Our target was a DNA polymerase ligase N-terminal domain-containing protein from Achromobacter, or possibly one domain of it: MDNGRKFIVYRSLNQQERFDLLLEFDDAMRRWTVINGIPDDPKARRIAVEQPAVPSVGRKRRGRTAVSALSGEPVSVWDAGEWYLAGDAGGYEAGHLRFRLHGALLLGRWALVRMSGSGAVERPPWLLIFTSVRDRHRN

Our starting binder was a 117-residue nanobody: EVQLVESGGGLVQPGGSLTLSCAASGFRPTVGFTAWYRQAPGKKRELVAYISSNGWENYMKSVKGRFTISRDNAKNSVYLQMNSLRAEDTAVYYCAAVVASFTFRYWGQGTLVTVSS

Predicted structure:
């Protein structure tokens, strides 16, 4: 039914509370650096600093290693899988992206909410929110 | 429990400088996310600069190179150094913080900066 797009989460090898969340859009991977760990409680919120998107040359496969664009530090793949839009198609542009994750570690319902008034900031801060209903099957 | 008190606003001529201070109680800036916002009359509140818990600084484009955000952990304070001030920088400046599990957001009462001849 749903066409899943790829997501990748990298974890910093040097600062283990730091993660990069990448969500595949049409021709770009949009990227946020999560500073204080991926939230694991319902309604938990974490600062996610938006980074420049990584240009996509189509839907080519991504490698397992990367270097953080914000810090240049080495990172490793911590989770990967598919993500699904759960709200309005314009959610990213509106600064309120609702989505589901289906990874090895990360499941359930999530949101990215751009902090109000940040449109003129070079690297806008967002809140990454775990809103999860536990991943109980409905079907 | 968390209180933020801004100070350092005032009247300054174009090209002048001011330092804004945000003294925090019940909150350590190294644990949270601290920002300066501003609101000019008749305009929406806008994020001016922030410093994250890991020390990353980011600025709105119009102030980059002129403003510097900094943190003093010993004084539990965050500062905004404003140089080369312009008339369009006139606004009430607010310190804001997100603490704990980022469940709460706190604001100060604001400090007025007026840039005028």
């Amino acid at each position: 039914m749903d066409n899943g797009r790829k997501f990748i989460v990298y974890r910093s090898l040097n600062q283990q509370e730091r993660f990069d969340l990448l969500l595949e859009f049409d021709d770009a991977m949009r990227r946020w650096t999560v500073i204080n760990g991926i939230p694991d409680d319902p309604k938990a919120r974490r600062i996610a600093v938006e980074q420049p998107a990584v240009p996509s040359v189509g839907r080519k496969r991504r490698g397992r290693t990367a270097v953080s664009a914000l810090s240049g530090e080495p990172v490793s793949v911590w989770d990967a899988g598919e993500w699904y839009l759960a709200g309005d198609a314009g959610g990213y542009e509106a600064g309120h992206l609702r989505f589901r994750l289906h990874g090895a570690l990360l499941l359930g319902r999530w949101a990215l909410v751009r902090m109000s008034g940040s449109g003129a900031v070079e690297r806008p801060p967002w809140l990454l929110i775990f809103t999860s209903v536990r991943d109980r099957h409905r079907n | 429990e968390v209180q933020l008190v801004e100070s350092g606003g005032g009247l300054v001529q174009p090209g002048g400088s001011l330092t804004l201070s945000c003294a925090a109680s019940g909150f350590r800036p190294t644990v949270g996310f601290t920002a300066w916002y501003r609101q000019a009359p008749g305009k929406k509140r806008e994020l001016v600069a922030y410093i994250s818990s890991n020390g990353w600084e980011n600025y709105m484009k119009s102030v980059k190179g002129r403003f510097t955000i900094s943190r003093d952990n010993a004084k539990n304070s965050v500062y905004l150094q404003m140089n080369s001030l312009r008339a369009e920088d006139t606004a009430v400046y607010y310190c804001a913080a997100v603490v704990a599990s980022f469940t709460f957001r706190y604001w100060g009462q604001g400090t007025l900066v007026t840039v005028s001849s």

Let's look at the site, numbering each chain sequentially rather than by an antibody scheme. The target's strands offered hydrophobic residues, including Ile47, Val49, Pro125 and Leu127. Its loops supplied Ile35, Asn36, Lys43 to Arg45, and much of the stretch from Met115 to Pro124.

All structures and binding effects here were computed, not measured. Each round tested substitutions on the best design so far, the parent sequence. At the outset, the nanobody had no reliable placement on the target.

## Round 1: Position 103

Thr103→Asn, in the binder's CDR3, appeared detrimental to predicted binding. Neither version had a dependable pose, so contacts could not tell us why. Threonine stayed.

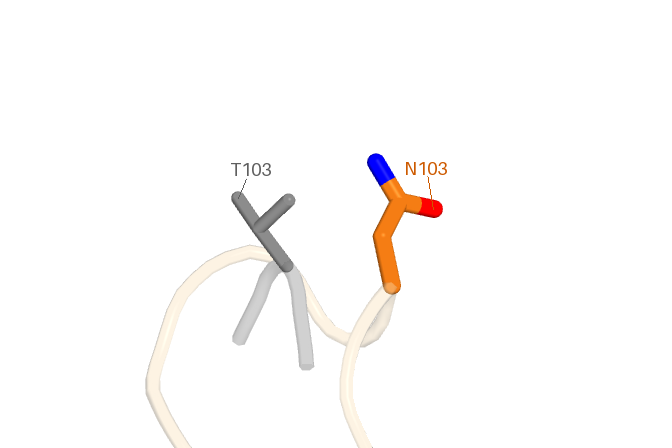
Thr103→Asn, with the old binder laid onto the new pose: old side chain gray, new one orange, and no target residue (otherwise blue) near enough to draw. In every panel, a dashed line is a polar contact in that particular model; only those that persist from model to model count as bonds in the text.

## Round 2: Position 58

Following Asn58→Ser in CDR2, the modelled complex showed impaired binding. Again, both placements were too uncertain to interpret, and the parent sequence stood.

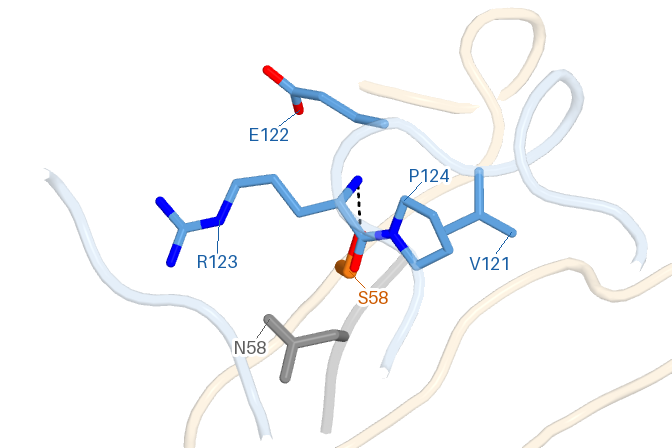
Asn58→Ser beside target residues Val121 to Pro124.

## Round 3: Position 52

For Ser52→Thr in CDR2, predicted binding was far higher. A credible pose emerged, with Thr52 resting against the target's Ile35. Threonine keeps serine's hydroxyl and adds a methyl group, which plausibly suited this hydrophobic neighbour. The substitution was carried forward.

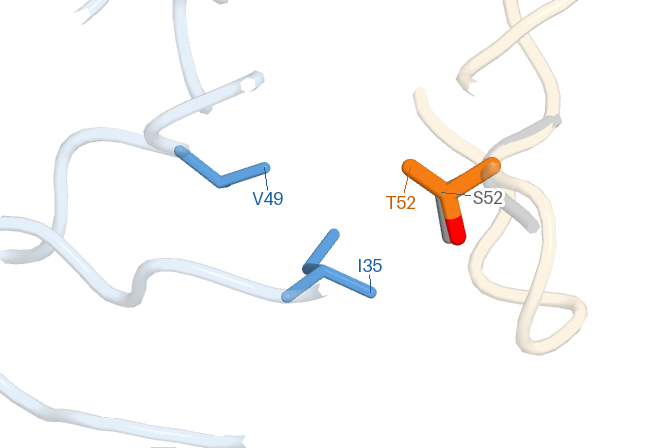
Ser52→Thr with target Ile35 and Val49.

## Round 4: Position 50

Tyr50→Phe in CDR2 appeared severely detrimental to predicted binding and was dropped. Tyrosine had leaned on the target's Val121 and Pro125 while hydrogen-bonding to its Arg123 backbone. With phenylalanine, the pose became uncertain. Notice that only a hydroxyl was removed, which suggested that this bond helped anchor the binder.

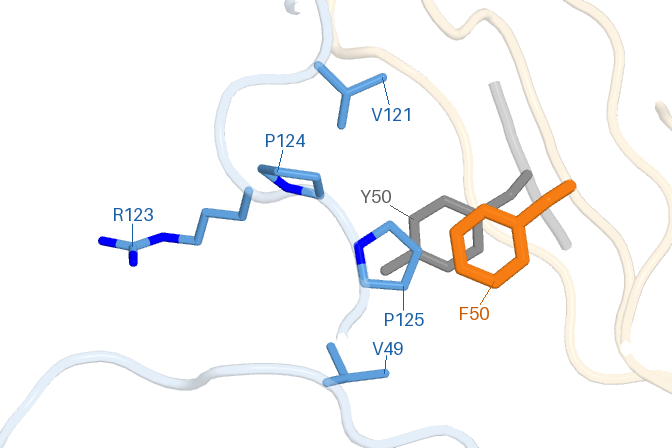
Tyr50→Phe with target Val121, Arg123 and Pro125.

## Round 5: Position 59

Following Tyr59→Arg in CDR2, the complex showed weaker computed binding, so tyrosine remained. Its backbone had hydrogen-bonded to that of the target's Glu122, whereas arginine only grazed Val121 and Glu122. The binder's Arg105 also lost its hydrogen bond to target Ser116. A positive charge near glutamate might sound attractive, but the change seemed to disturb the backbone alignment.

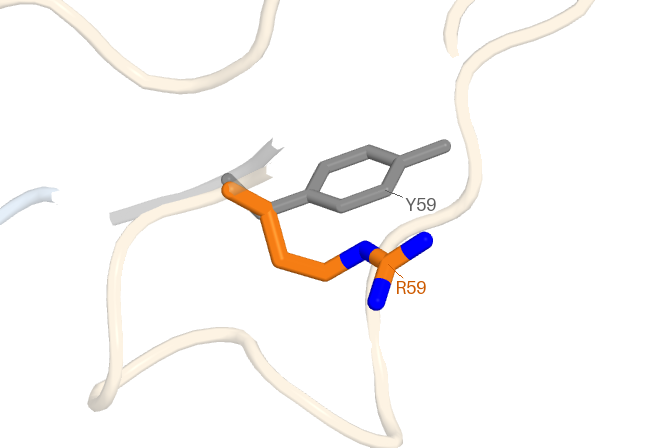
Tyr59→Arg, with no target residue close enough to draw.

## Round 6: Position 33

For Phe33→Trp in CDR1, expected binding was far lower. Phenylalanine had sat against the target's Ile47 and Met115, but the variant could not be placed reliably and was discarded. The larger ring may have overfilled the space.

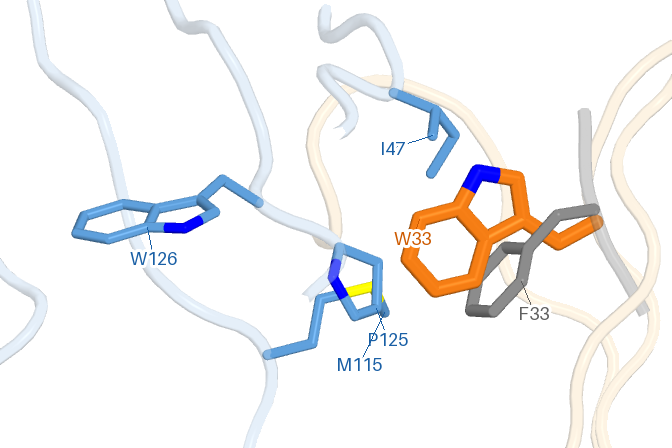
Phe33→Trp laid onto the earlier pose, with target Ile47, Met115, Pro125 and Trp126.

## Round 7: Position 56

Trp56→Ser in CDR2 appeared very damaging to predicted binding. Tryptophan had covered the target's Arg18 and Thr33, and serine left no convincing pose. This parent sequence apparently depended on that broad contact, and it kept its tryptophan.

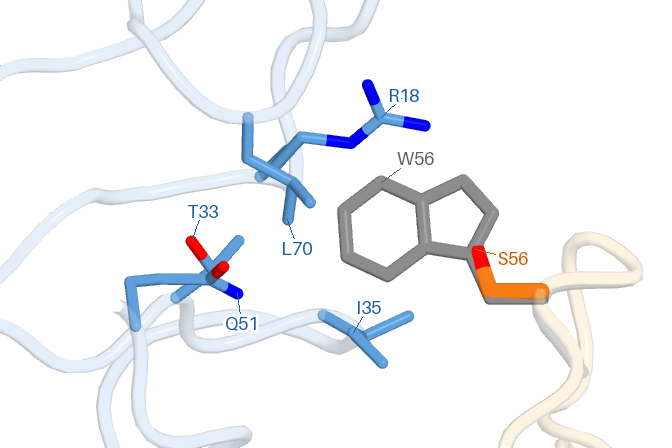
Trp56→Ser laid onto the earlier pose, with target Arg18, Thr33 and Ile35.

## Round 8: Positions 33 and 105

Following Phe33→Leu in CDR1 and Arg105→Gln in CDR3, the modelled complex showed improved binding. Leucine preserved the contacts with target Ile47 and Met115 and added Pro125. Glutamine gave up arginine's hydrogen bond to target Ser116 and merely brushed Met115, where arginine had packed. Meanwhile, the binder's Val98 gained contact with Ile47 and Met115.

Perhaps smaller side chains let the hydrophobic surfaces settle together, though neither substitution could be credited alone. Both entered the parent sequence.

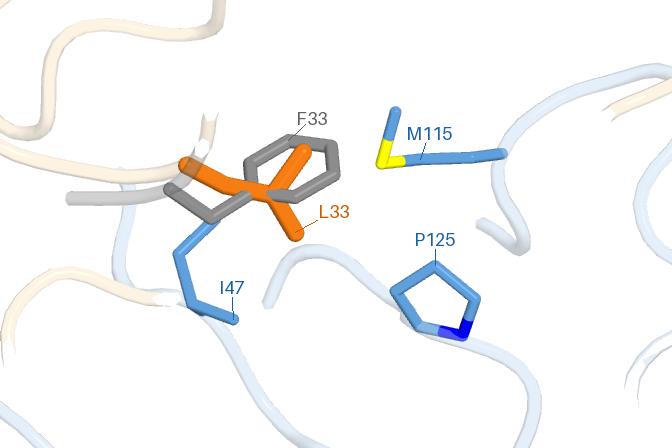
Phe33→Leu with target Ile47, Met115 and Pro125.

## Round 9: Position 56

For Trp56→Tyr, predicted binding was roughly steady. Tryptophan had by now lain across target Arg18, Thr33, Ile35 and Leu70. Tyrosine instead met Val49 and Arg123, hydrogen-bonding to Gln51 and Arg123, and the binder's Tyr50 also reached Val49. One set of contacts seemed to offset the other, and tryptophan stayed.

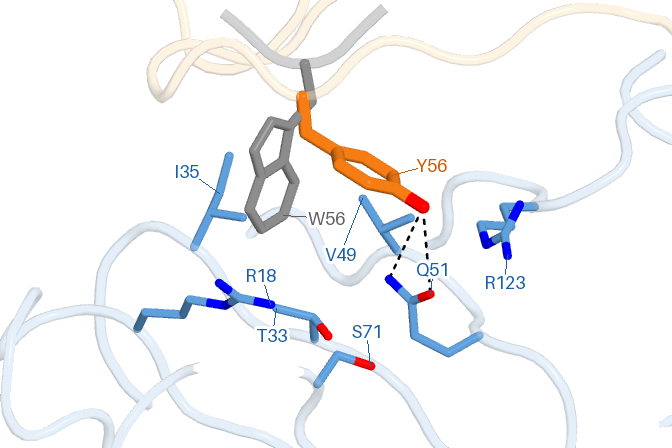
Trp56→Tyr with target Arg18, Thr33, Val49, Gln51 and Arg123.

## Round 10: Positions 31 and 56

Val31→Asp in CDR1, together with Trp56→Ser, appeared inconsequential for predicted binding, and neither was kept. Aspartate touched target Asn36, whereas valine had lacked a consistent partner. Serine held none of tryptophan's contacts, and the binder's Tyr50 and Asn58 lost their packing with target Val121 and Arg123, respectively.

Why was serine tolerated this time? Asp31 may have compensated, or the round 8 substitutions may have made tryptophan less necessary. This pairing could not separate those possibilities.

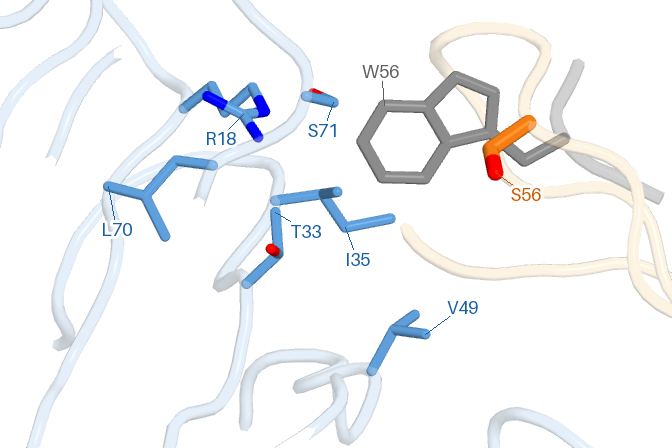
Trp56→Ser with target Arg18, Thr33, Ile35 and Leu70.

## Round 11: Positions 50 and 56

Following Tyr50→Met and Trp56→Gln, the complex showed greatly impaired computed binding and no trustworthy pose. Gone were the ring lying over target Arg18 and Thr33, the ring on Val121 and Pro125, and the hydroxyl reaching Arg123. Round 4 made the missing tyrosine a suspect, but either change could have contributed. Both were dropped.

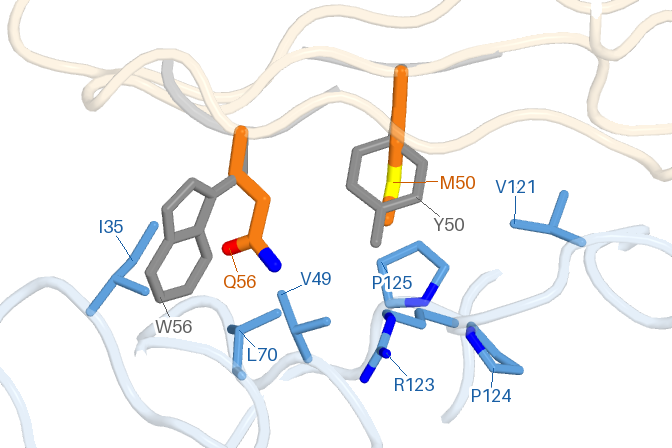
Tyr50→Met and Trp56→Gln laid onto the earlier pose, with target Ile35, Val121, Arg123 and Pro125.

## Round 12: Position 54

For Asn54→Tyr in CDR2, predicted binding was much lower, and asparagine stayed. Tyrosine pressed against target Arg18 and Ile35, which asparagine had only skimmed, but the binder's Leu33 lost contact with target Met115. Added bulk may have shifted the binder off that hydrophobic patch, although the contacts hardly explained so large a drop.

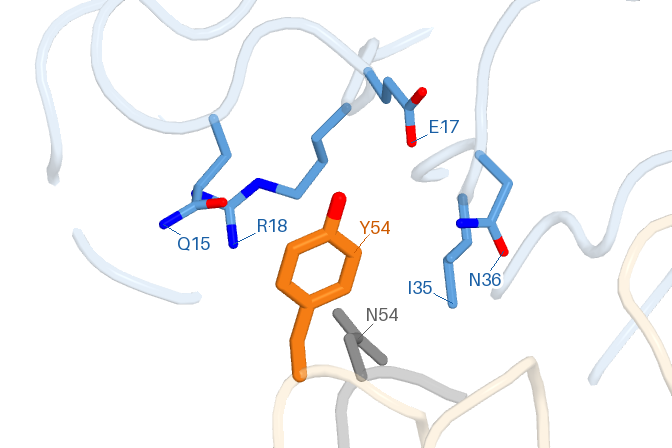
Asn54→Tyr with target Arg18, Ile35 and Asn36.

## Round 13: Position 98

Val98→Phe in CDR3 appeared to make little difference to predicted binding and was not retained. Valine had touched target Ile47 and Met115, while phenylalanine reached only Met115. Elsewhere, the binder's Trp56 gained target Val49 and its Tyr50 lost Val121. It looked like an even trade.

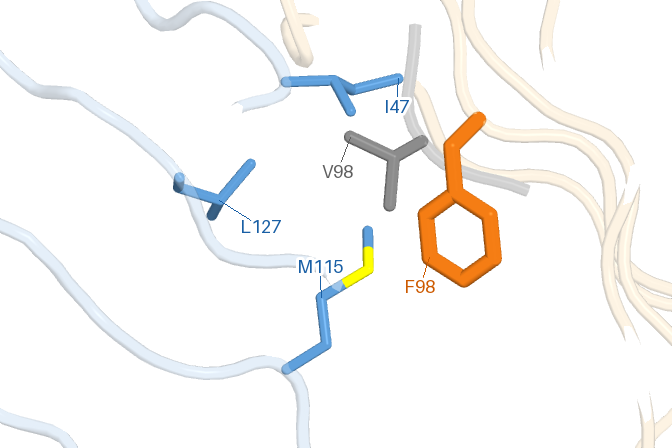
Val98→Phe with target Ile47, Met115 and Leu127.

## Round 14: Position 98

Following Val98→Trp, the modelled complex showed stronger binding. Tryptophan kept both of valine's target partners, Ile47 and Met115, and extended to Leu127, while the binder's Trp56 gained Val49. The double ring probably spanned this hydrophobic patch as neither valine nor phenylalanine could. Trp98 joined the parent sequence.

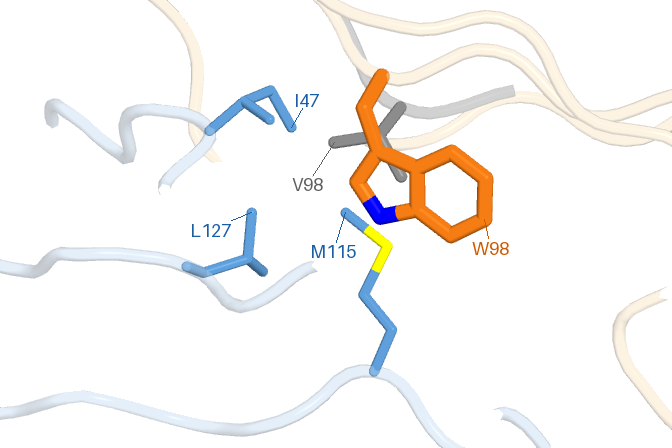
Val98→Trp with target Ile47, Met115 and Leu127.

## Round 15: Position 103

For Thr103→Asn, expected binding was about level. Threonine had contacted target Lys43 and Arg45, with a backbone hydrogen bond to the latter. Asparagine kept only the packing against Arg45. The contacts did not explain why a substitution penalized in round 1 was now tolerated, and threonine remained.

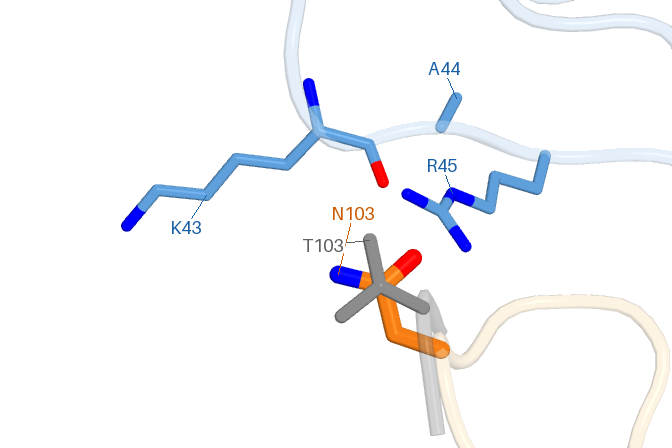
Thr103→Asn with target Lys43, Ala44 and Arg45.

## Round 16: Positions 53 and 56

Ser53→Gln and Trp56→Phe, both in CDR2, appeared detrimental to predicted binding. Glutamine preserved serine's hydrogen bond to target Asn36, while phenylalanine kept Val49 but exchanged Arg18 and Thr33 for Arg123. The binder's Tyr50 gained target Val49, and its Asn58 gained Val121 and a bond to the Glu122 backbone. However, its Thr103 lost the backbone bond to Arg45. The losses apparently outweighed the gains, with neither substitution individually to blame, and both were discarded.

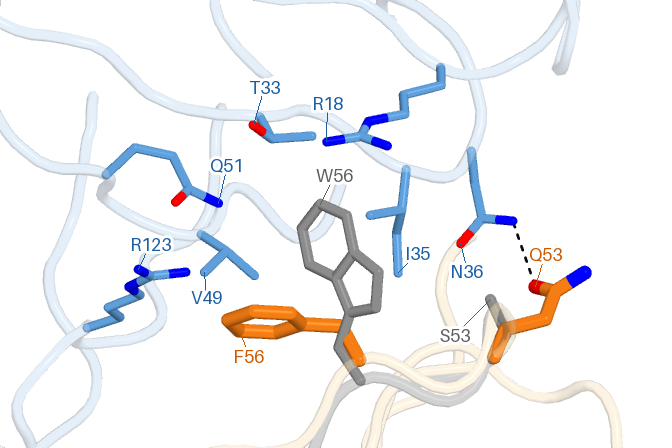
Ser53→Gln and Trp56→Phe with target Arg18, Thr33, Asn36, Val49 and Arg123.

## What the target favored

The best design came from round 14 and carried Phe33→Leu, Ser52→Thr, Val98→Trp and Arg105→Gln: EVQLVESGGGLVQPGGSLTLSCAASGFRPTVGLTAWYRQAPGKKRELVAYITSNGWENYMKSVKGRFTISRDNAKNSVYLQMNSLRAEDTAVYYCAAWVASFTFQYWGQGTLVTVSS

Its predicted binding was far better than at the start, with moderate confidence in the interface.

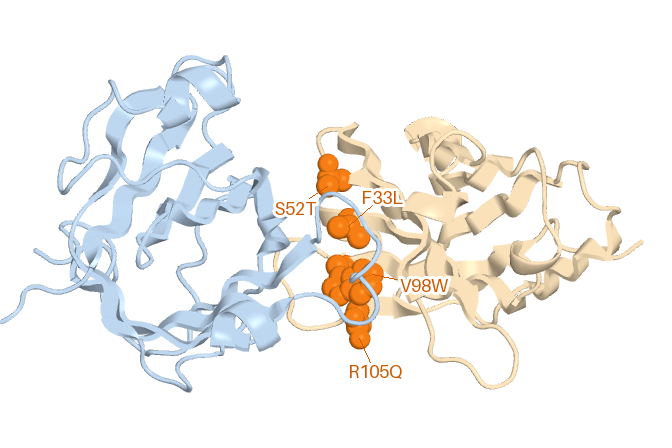
The final complex, with the target pale blue, the binder pale orange and side chains that differ from the start as orange spheres.

So what should we take away? The predictions favored hydrophobic side chains sized to the target's patch of Ile47, Met115, Pro125 and Leu127. That meant tryptophan at binder position 98 and the smaller leucine at 33, the latter tested only alongside Gln105. In CDR2, they favored threonine at 52 against target Ile35, and tyrosine at 50, with its hydroxyl available to the Arg123 backbone. Position 56 accepted tryptophan or tyrosine, while tolerance of serine depended on context.

The binder's framework also held the long target loop, through hydrogen bonds from Tyr37, Leu47 and Lys61 and a salt bridge from Lys64 to target Glu122, though these positions were never varied.

The predictions argued against removing the binder's Tyr50 hydroxyl, placing arginine at 59, or adding bulk with tryptophan at 33 or tyrosine at 54. A larger side chain paid off where it extended hydrophobic contact and left the existing anchors in place.